The target is the bacterial addiction module toxin RelE: MRIRVTKRADAHIEQAAIWWEQNRPLSPGALDEELAEAFTLLISQPAIGAPALNAETRGVRRVHLARVHYYLYYRVRGEQIEVLALWHTSRGTSPPV

The starting binder is a nanobody, numbered sequentially along its chain: QVQLAETGGGLVQPGGARTLSCAASESIFNFLIIGWYRQAPGKPRELVAEIFSSGGINYGDSLKGRFTISRDNAANTVNLQMNNLAPEDTALYYCNALYKRGLVYTAYWGQGTQVTVSS

The two are predicted to dock like this:
Amino acid sequence: MRIRVTKRADAHIEQAAIWWEQNRPLSPGALDEELAEAFTLLISQPAIGAPALNAETRGVRRVHLARVHYYLYYRVRGEQIEVLALWHTSRGTSPPV
Amino acid sequence: QVQLAETGGGLVQPGGARTLSCAASESIFNFLIIGWYRQAPGKPRELVAEIFSSGGINYGDSLKGRFTISRDNAANTVNLQMNNLAPEDTALYYCNALYKRGLVYTAYWGQGTQVTVSS
């Protein structure tokens, strides 16, 4: 089981990293560290995430990166975990997954 | 391919100490995380300690400051110093590492090294 990050999700991760560096400079690396921990967990326990309410029928799940206030959206496809979005926990919209 | 090898296991008396080493087939700085996990018979595998490429460190909840993770650059290893060992620390200890290549992330596991704490 391995992770493949989509180009869209990678762009979300880059945008979040830039924001984190600019707005939380006293916590450097926190986003990257929590992402890496989440990826390690997902590789060993792919079904641990909750069903994503707006995308449940497409098999989309999410995990909460609580320390940095993001949801990580993903889907299991065979022996691969496809990471679809990184989305701030602020209200309103769901990511286009 | 990437390979991880654990050394340092064996028999140890209660209250004793032991250092485990995880050697990697590439520079240890090429990995996003290198960490130690353990699994005792009949128990789920649990995180012991992990070190991020940034130098950040995270410890498992049950360790109570008795274990220390560190990088040894000269040996190209990630080491786990275990102190004040007790029978509940008896387990198979595994090295795990997360590797990124482009947009693909892969986890690698070592074969494990047994630590047995006996009275």
């Amino acid at each position: 089981m391995r992770i493949r990050v989509t180009k869209r999700a990678d762009a979300h991760i880059e945008q979040a990293a830039i924001w984190w560096e600019q707005n939380r400079p006293l916590s450097p690396g926190a986003l990257d560290e929590e992402l890496a921990e989440a990826f390690t967990l997902l590789i060993s326990q792919p079904a641990i995430g909750a069903p994503a309410l707006n995308a449940e029928t497409r098999g989309v799940r999410r995990v909460h990166l609580a320390r940095v206030h993001y949801y990580l959206y993903y889907r299991v496809r065979g022996e691969q975990i496809e990471v679809l979005a990184l989305w701030h926990t602020s209200r309103g919209t769901s990511p286009p997954v | 391919q990437v390979q991880l090898a654990e050394t340092g296991g064996g028999l140890v008396q209660p209250g004793g100490a032991r250092t485990l080493s995880c050697a990697a087939s590439e520079s240890i700085f090429n990995f996003l995380i290198i960490g130690w996990y353990r699994q005792a018979p009949g128990k789920p595998r649990e995180l012991v300690a992990e070190i991020f490429s940034s130098g950040g460190i995270n410890y498992g909840d049950s360790l109570k400051g008795r274990f220390t993770i560190s990088r040894d650059n000269a040996a190209n290893t990630v080491n786990l110093q275990m102190n004040n060992l007790a029978p509940e620390d008896t387990a198979l200890y595994y090295c795990n590492a997360l590797y990124k290549r482009g947009l693909v992330y892969t986890a690698y596991w070592g074969q494990g090294t047994q630590v047995t704490v006996s009275s």

All structures and binding outcomes here are predicted by computation, and none is measured.

## Candidate 1

If the binder carried I33→Y and S54→A, would it bind RelE more strongly? No, predicted binding weakens greatly.

In CDR1, I33 rests against the target's helical A36 and E37, whereas tyrosine hydrogen-bonds to target T40 instead. In CDR2, alanine lacks the hydroxyl that bonds S54 to target E33. Binder N58 and L98 also lose their respective contacts with E37 and A36. Either mutation could be responsible, and the starting sequence remains the working design.

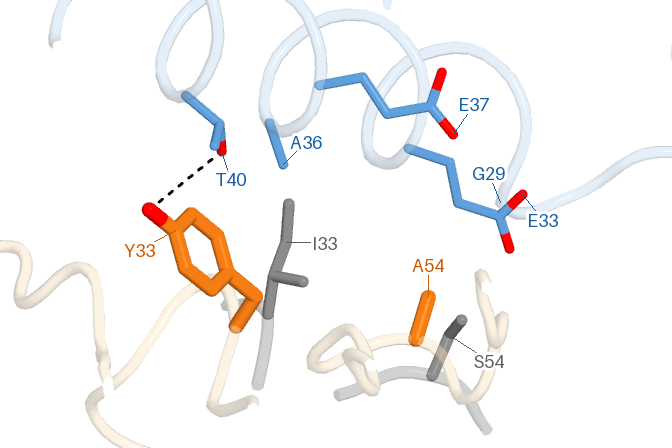
I33→Y and S54→A, with old side chains in gray, new ones in orange, and target G29, E33, A36, E37 and T40 in blue. These views use one predicted model apiece and draw its polar contacts as dashes; only those that persist from model to model count as bonds in the text.

## Candidate 2

Is the binder worse than the working design after L32→F and V104→Y? No, it is predicted to bind about the same.

L32 only grazes target A36, while phenylalanine lies against L35, A36 and F39. In CDR3, tyrosine keeps valine's contact with target R2 and adds R4. Losses elsewhere, including binder N58's hydrogen bond, may offset these gains. Neither mutation is kept.

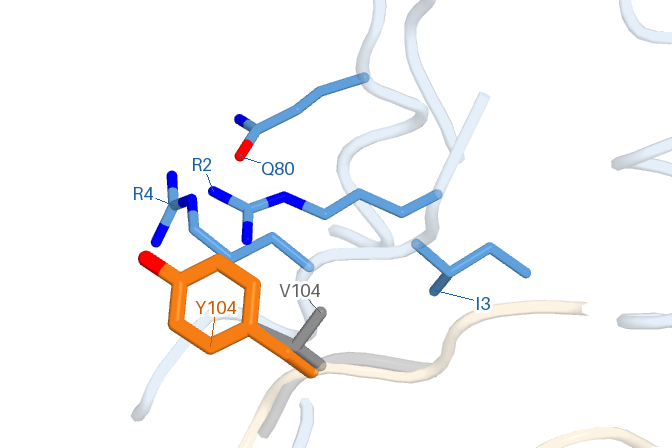
V104→Y beside target R2, I3, R4 and Q80.

## Candidate 3

True or false: Y105→F and T106→L would cost some binding. False; predicted binding is retained.

Like tyrosine, F105 pairs its backbone with target I3 and sits against I3, V5 and F39, so the hydroxyl appears dispensable. L106 picks up target R2 as binder V104 lets it go. The working design is unchanged.

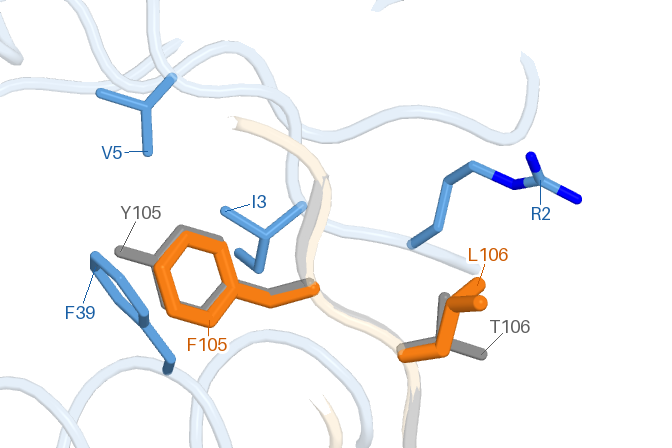
Y105→F and T106→L with target R2, I3, V5 and F39.

## Candidate 4

Would L32→R and N58→D strengthen binding? No, it is expected to stay about the same.

Arginine, like leucine, hardly reaches target A36. Aspartate replaces N58's hydrogen bond to target E37 with a like charge nearby. That looks unfavorable, and the contacts do not explain why it is tolerated. The pair is set aside.

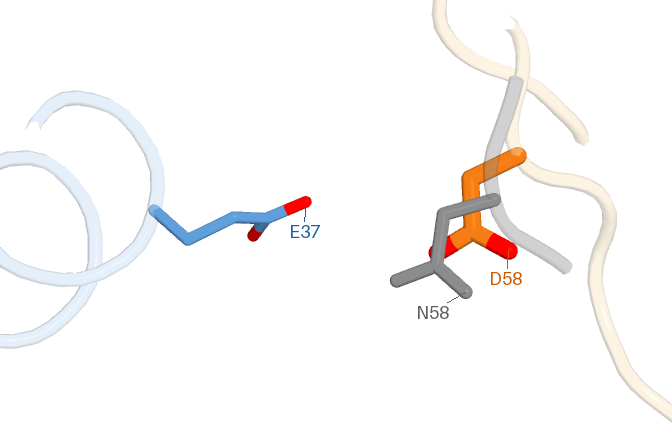
N58→D next to target E37.

## Candidate 5

Do F52→N and V104→E make a worse binder than the working design? Yes, it is predicted to bind far worse.

F52's ring lies across target E33 and E37. The smaller asparagine only brushes E33, and binder S54 loses its hydrogen bond there. Position 104 shifts from target R2 to R4. Losing the ring's cover over the helix is a plausible cause, though it is not isolated. Both mutations are dropped.

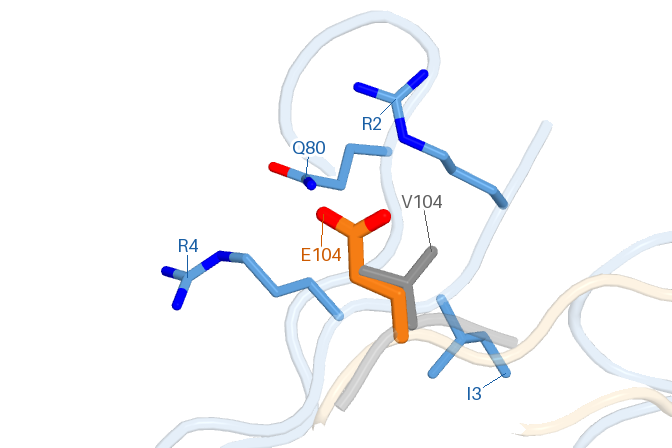
V104→E near target R2, I3, R4 and Q80.

## Candidate 6

True or false: L32→F with I33→E would weaken binding. False; modelled binding holds about level.

F32 reaches target D32, L35 and A36, while the new glutamate keeps isoleucine's contact with target A36 but loses E37. The added ring may compensate for an acid placed near an acidic surface. Neither mutation carries forward.

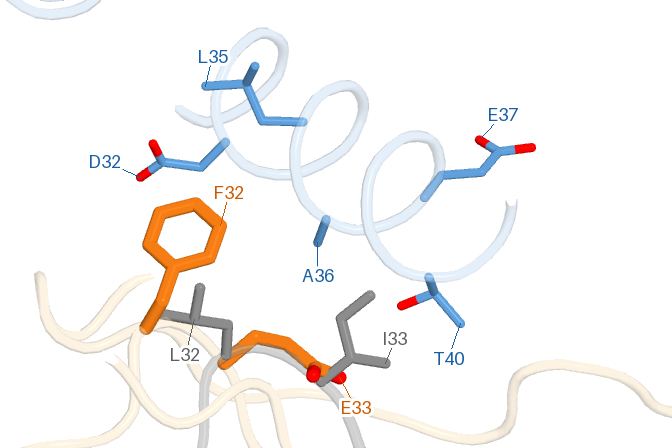
L32→F and I33→E with target D32, L35, A36, E37 and T40.

## Candidate 7

If the binder carried S54→T and A107→V, would binding get stronger? Yes, it is predicted to strengthen.

Threonine preserves serine's hydrogen bond to target E33 and, with its extra methyl group, also fits against G29 and E33. Valine keeps alanine's contact with target I43 and adds T40. Either small enlargement may improve the fit by filling spare space. This candidate becomes the working design.

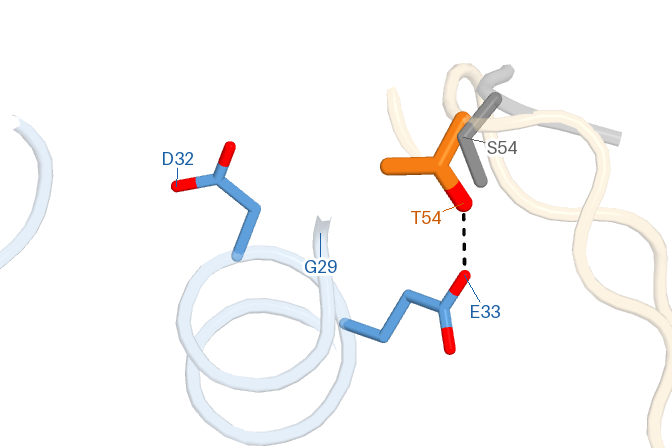
S54→T beside target G29, D32 and E33.

## Candidate 8

Is the binder worse than the new working design after L32→P and N58→K? No, it is predicted to bind better.

Lysine turns the hydrogen bond with target E37 into a salt bridge, while proline, like leucine, scarcely meets target A36. Charge pairing is the likelier explanation, although proline could help by stiffening CDR1. Both mutations join the working design.

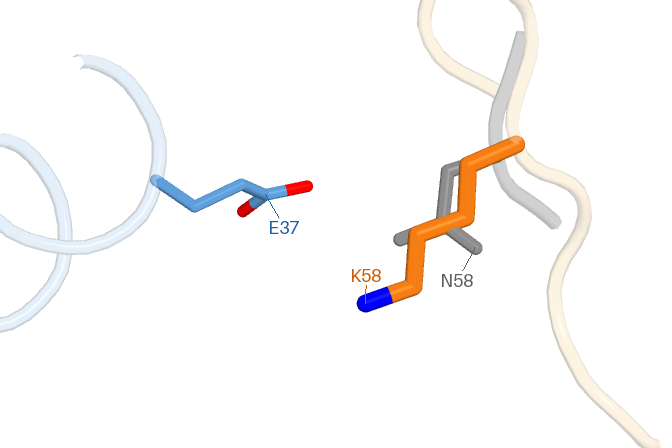
N58→K next to target E37.

## Candidate 9

True or false: F52→R and L98→P would cost binding. True, and the predicted loss is large.

In the working design, F52 covers target E33, A36 and E37, and L98 touches A36. The candidate cannot be placed reliably on RelE, so its contacts are unknown. Arginine may fit poorly despite its complementary charge, or proline may distort CDR3. Both are discarded.

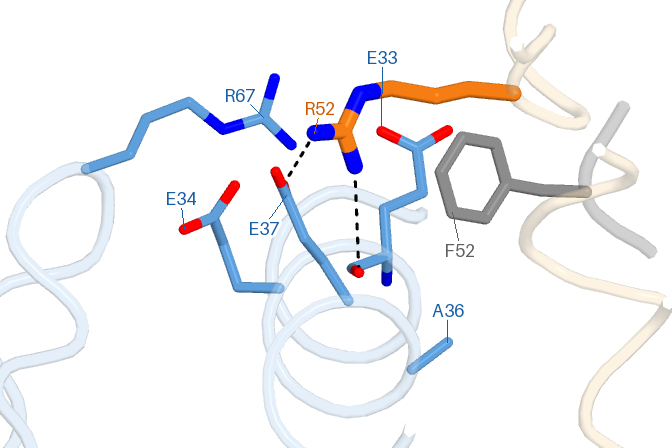
F52→R with target E33, E34, A36, E37 and R67.

## Candidate 10

Would I33→P and V104→P tighten binding? No, it is computed to weaken sharply.

I33 normally meets target A36 and E37, and V104 meets target R2, but no trustworthy arrangement emerges with the prolines. Position 104 lies between two residues that pair with RelE's strand, and proline generally suits such geometry poorly, though either mutation could do the damage. The working design stands.

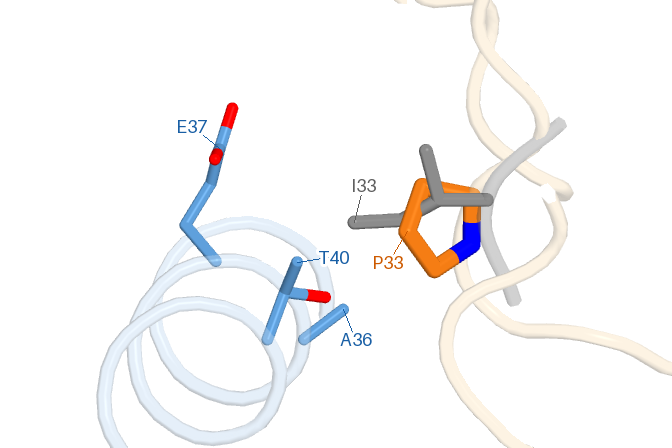
I33→P, overlaid on the working design's pose, with target A36, E37 and T40.

## Candidate 11

Is the binder worse after I33→H and L103→M? Yes, its predicted binding falls below the working design's.

Histidine leaves target A36 and E37 to hydrogen-bond with T40, much as tyrosine does. Methionine retains leucine's backbone bond to target V5 and its contacts with V5 and D10, and adds K7. That points tentatively to position 33, although binder K58 also ends up near the like charge of target R67. Neither mutation is adopted.

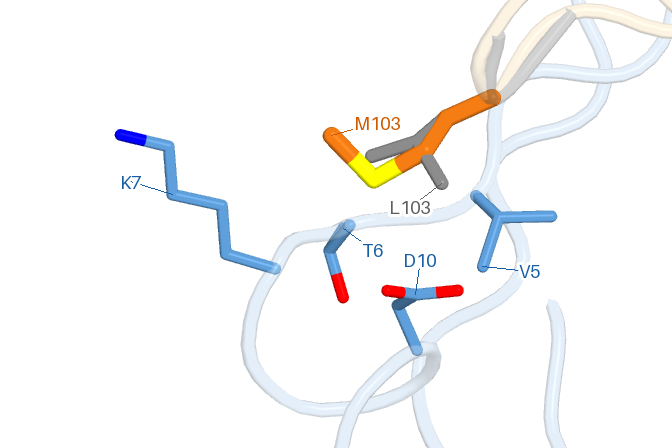
L103→M alongside target V5, T6, K7 and D10.

## Candidate 12

True or false: E50→L and L98→V would reduce binding. True, predicted binding drops steeply.

Leucine at 50 removes a negative charge near target E37 but makes little contact itself. Valine, shorter than L98, only skims target A36 and T40. Lost packing may outweigh any relief from repulsion, or E50 may have a role the contacts miss. The pair is rejected.

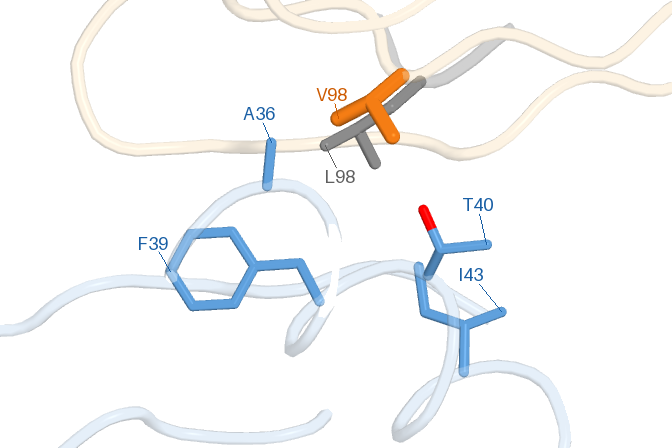
L98→V facing target A36, F39, T40 and I43.

## Candidate 13

With G56→P and Y105→L, would binding improve? No, it is expected to become much weaker.

L105 keeps the backbone bond to target I3 and touches I3 and F39, but no longer reaches V5. P56 moves into contact with target E33, while binder T54 loses its snug fit against G29 and E33. The missing ring and a disturbed CDR2 could both contribute, and neither mutation is retained.

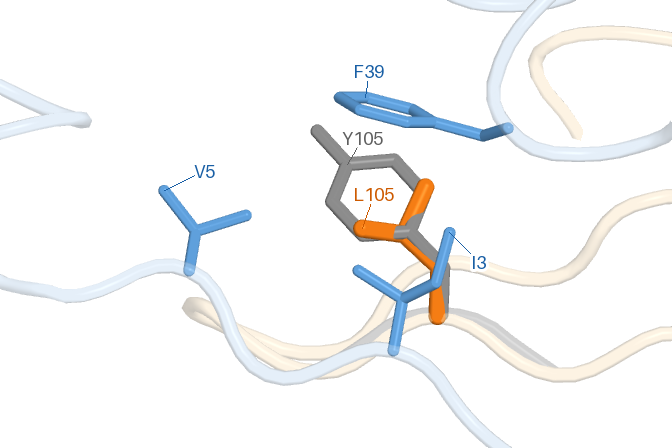
Y105→L among target I3, V5 and F39.

## Candidate 14

Do I33→Q and L98→D leave the binder worse than the working design? Yes, modelled binding is far worse.

Both original side chains rest on target A36. Glutamine hardly reaches it, and aspartate hydrogen-bonds to target T40 instead. Binder T54 also loses packing against E33. A polar bond seems a poor exchange for nonpolar cover here, and the working design stays.

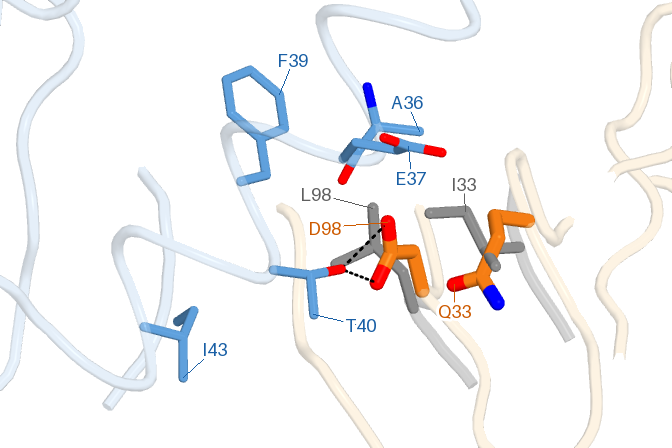
I33→Q and L98→D with target A36, E37, F39, T40 and I43.

## Candidate 15

True or false: I33→L and V104→I would sacrifice binding. False; predicted binding is about the same.

Leucine preserves the contacts with target A36 and E37, and isoleucine keeps target R2 while adding R4. These similar nonpolar side chains apparently do the same jobs, and they are not carried forward.

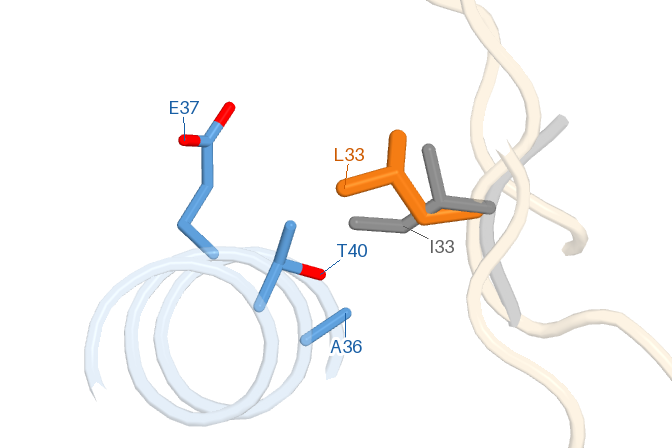
I33→L beside target A36, E37 and T40.

## Candidate 16

Would P32→L and L103→E make binding stronger? No, it is predicted to weaken.

Glutamate keeps the backbone bond to target V5 but exchanges leucine's packing against V5 and D10 for R4. An acid may be ill suited near target D10. Position 32 remains at the fringe of target A36, though losing proline could also matter. The working design keeps P32 and L103.

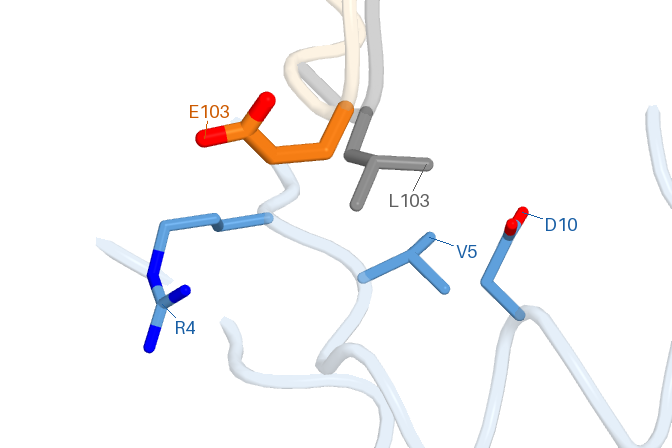
L103→E with target R4, V5 and D10.

## Candidate 17

Is the binder worse after I34→V and V104→I? No, it is computed to bind about as well as the working design.

Neither residue at binder position 34 makes steady contact with RelE. Position 104 trades target R2 for R4, apparently an even exchange. Neither mutation is taken up.

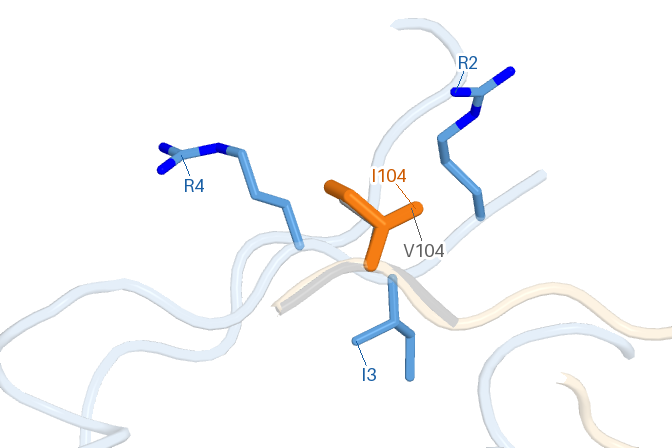
V104→I beside target R2, I3 and R4.

## What RelE wants from a binder

The best design overall is candidate 8, carrying L32→P, S54→T, N58→K and A107→V: QVQLAETGGGLVQPGGARTLSCAASESIFNFPIIGWYRQAPGKPRELVAEIFSTGGIKYGDSLKGRFTISRDNAANTVNLQMNNLAPEDTALYYCNALYKRGLVYTVYWGQGTQVTVSS

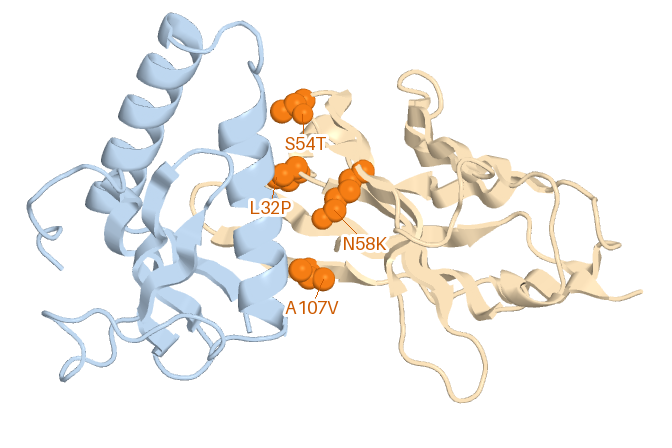
The final complex, with RelE in pale blue, the binder in pale orange and side chains that differ from the start as orange spheres.

Along RelE's strand, the predictions favor a CDR3 that pairs its backbone with target V5 and I3 through positions 103 and 105. Leucine suits 103, and an aromatic ring, tyrosine or phenylalanine, suits 105. Position 104 accepts valine, isoleucine or tyrosine.

Along the helix, they favor nonpolar cover around target A36, supplied by isoleucine or leucine at 33, phenylalanine at 52 and leucine at 98, with valine at 107 against target I43. The target's acidic E33 and E37 are best met by a hydrogen-bonding threonine at 54 and a positively charged lysine at 58.

Because mutations come in pairs, these individual preferences are inferences. With that caution, the predictions argue against removing the rings at 52 and 105, shortening L98, placing an acid at 103, putting proline at 33, 98 or 104, and giving up contact with target A36 for a hydrogen bond to T40.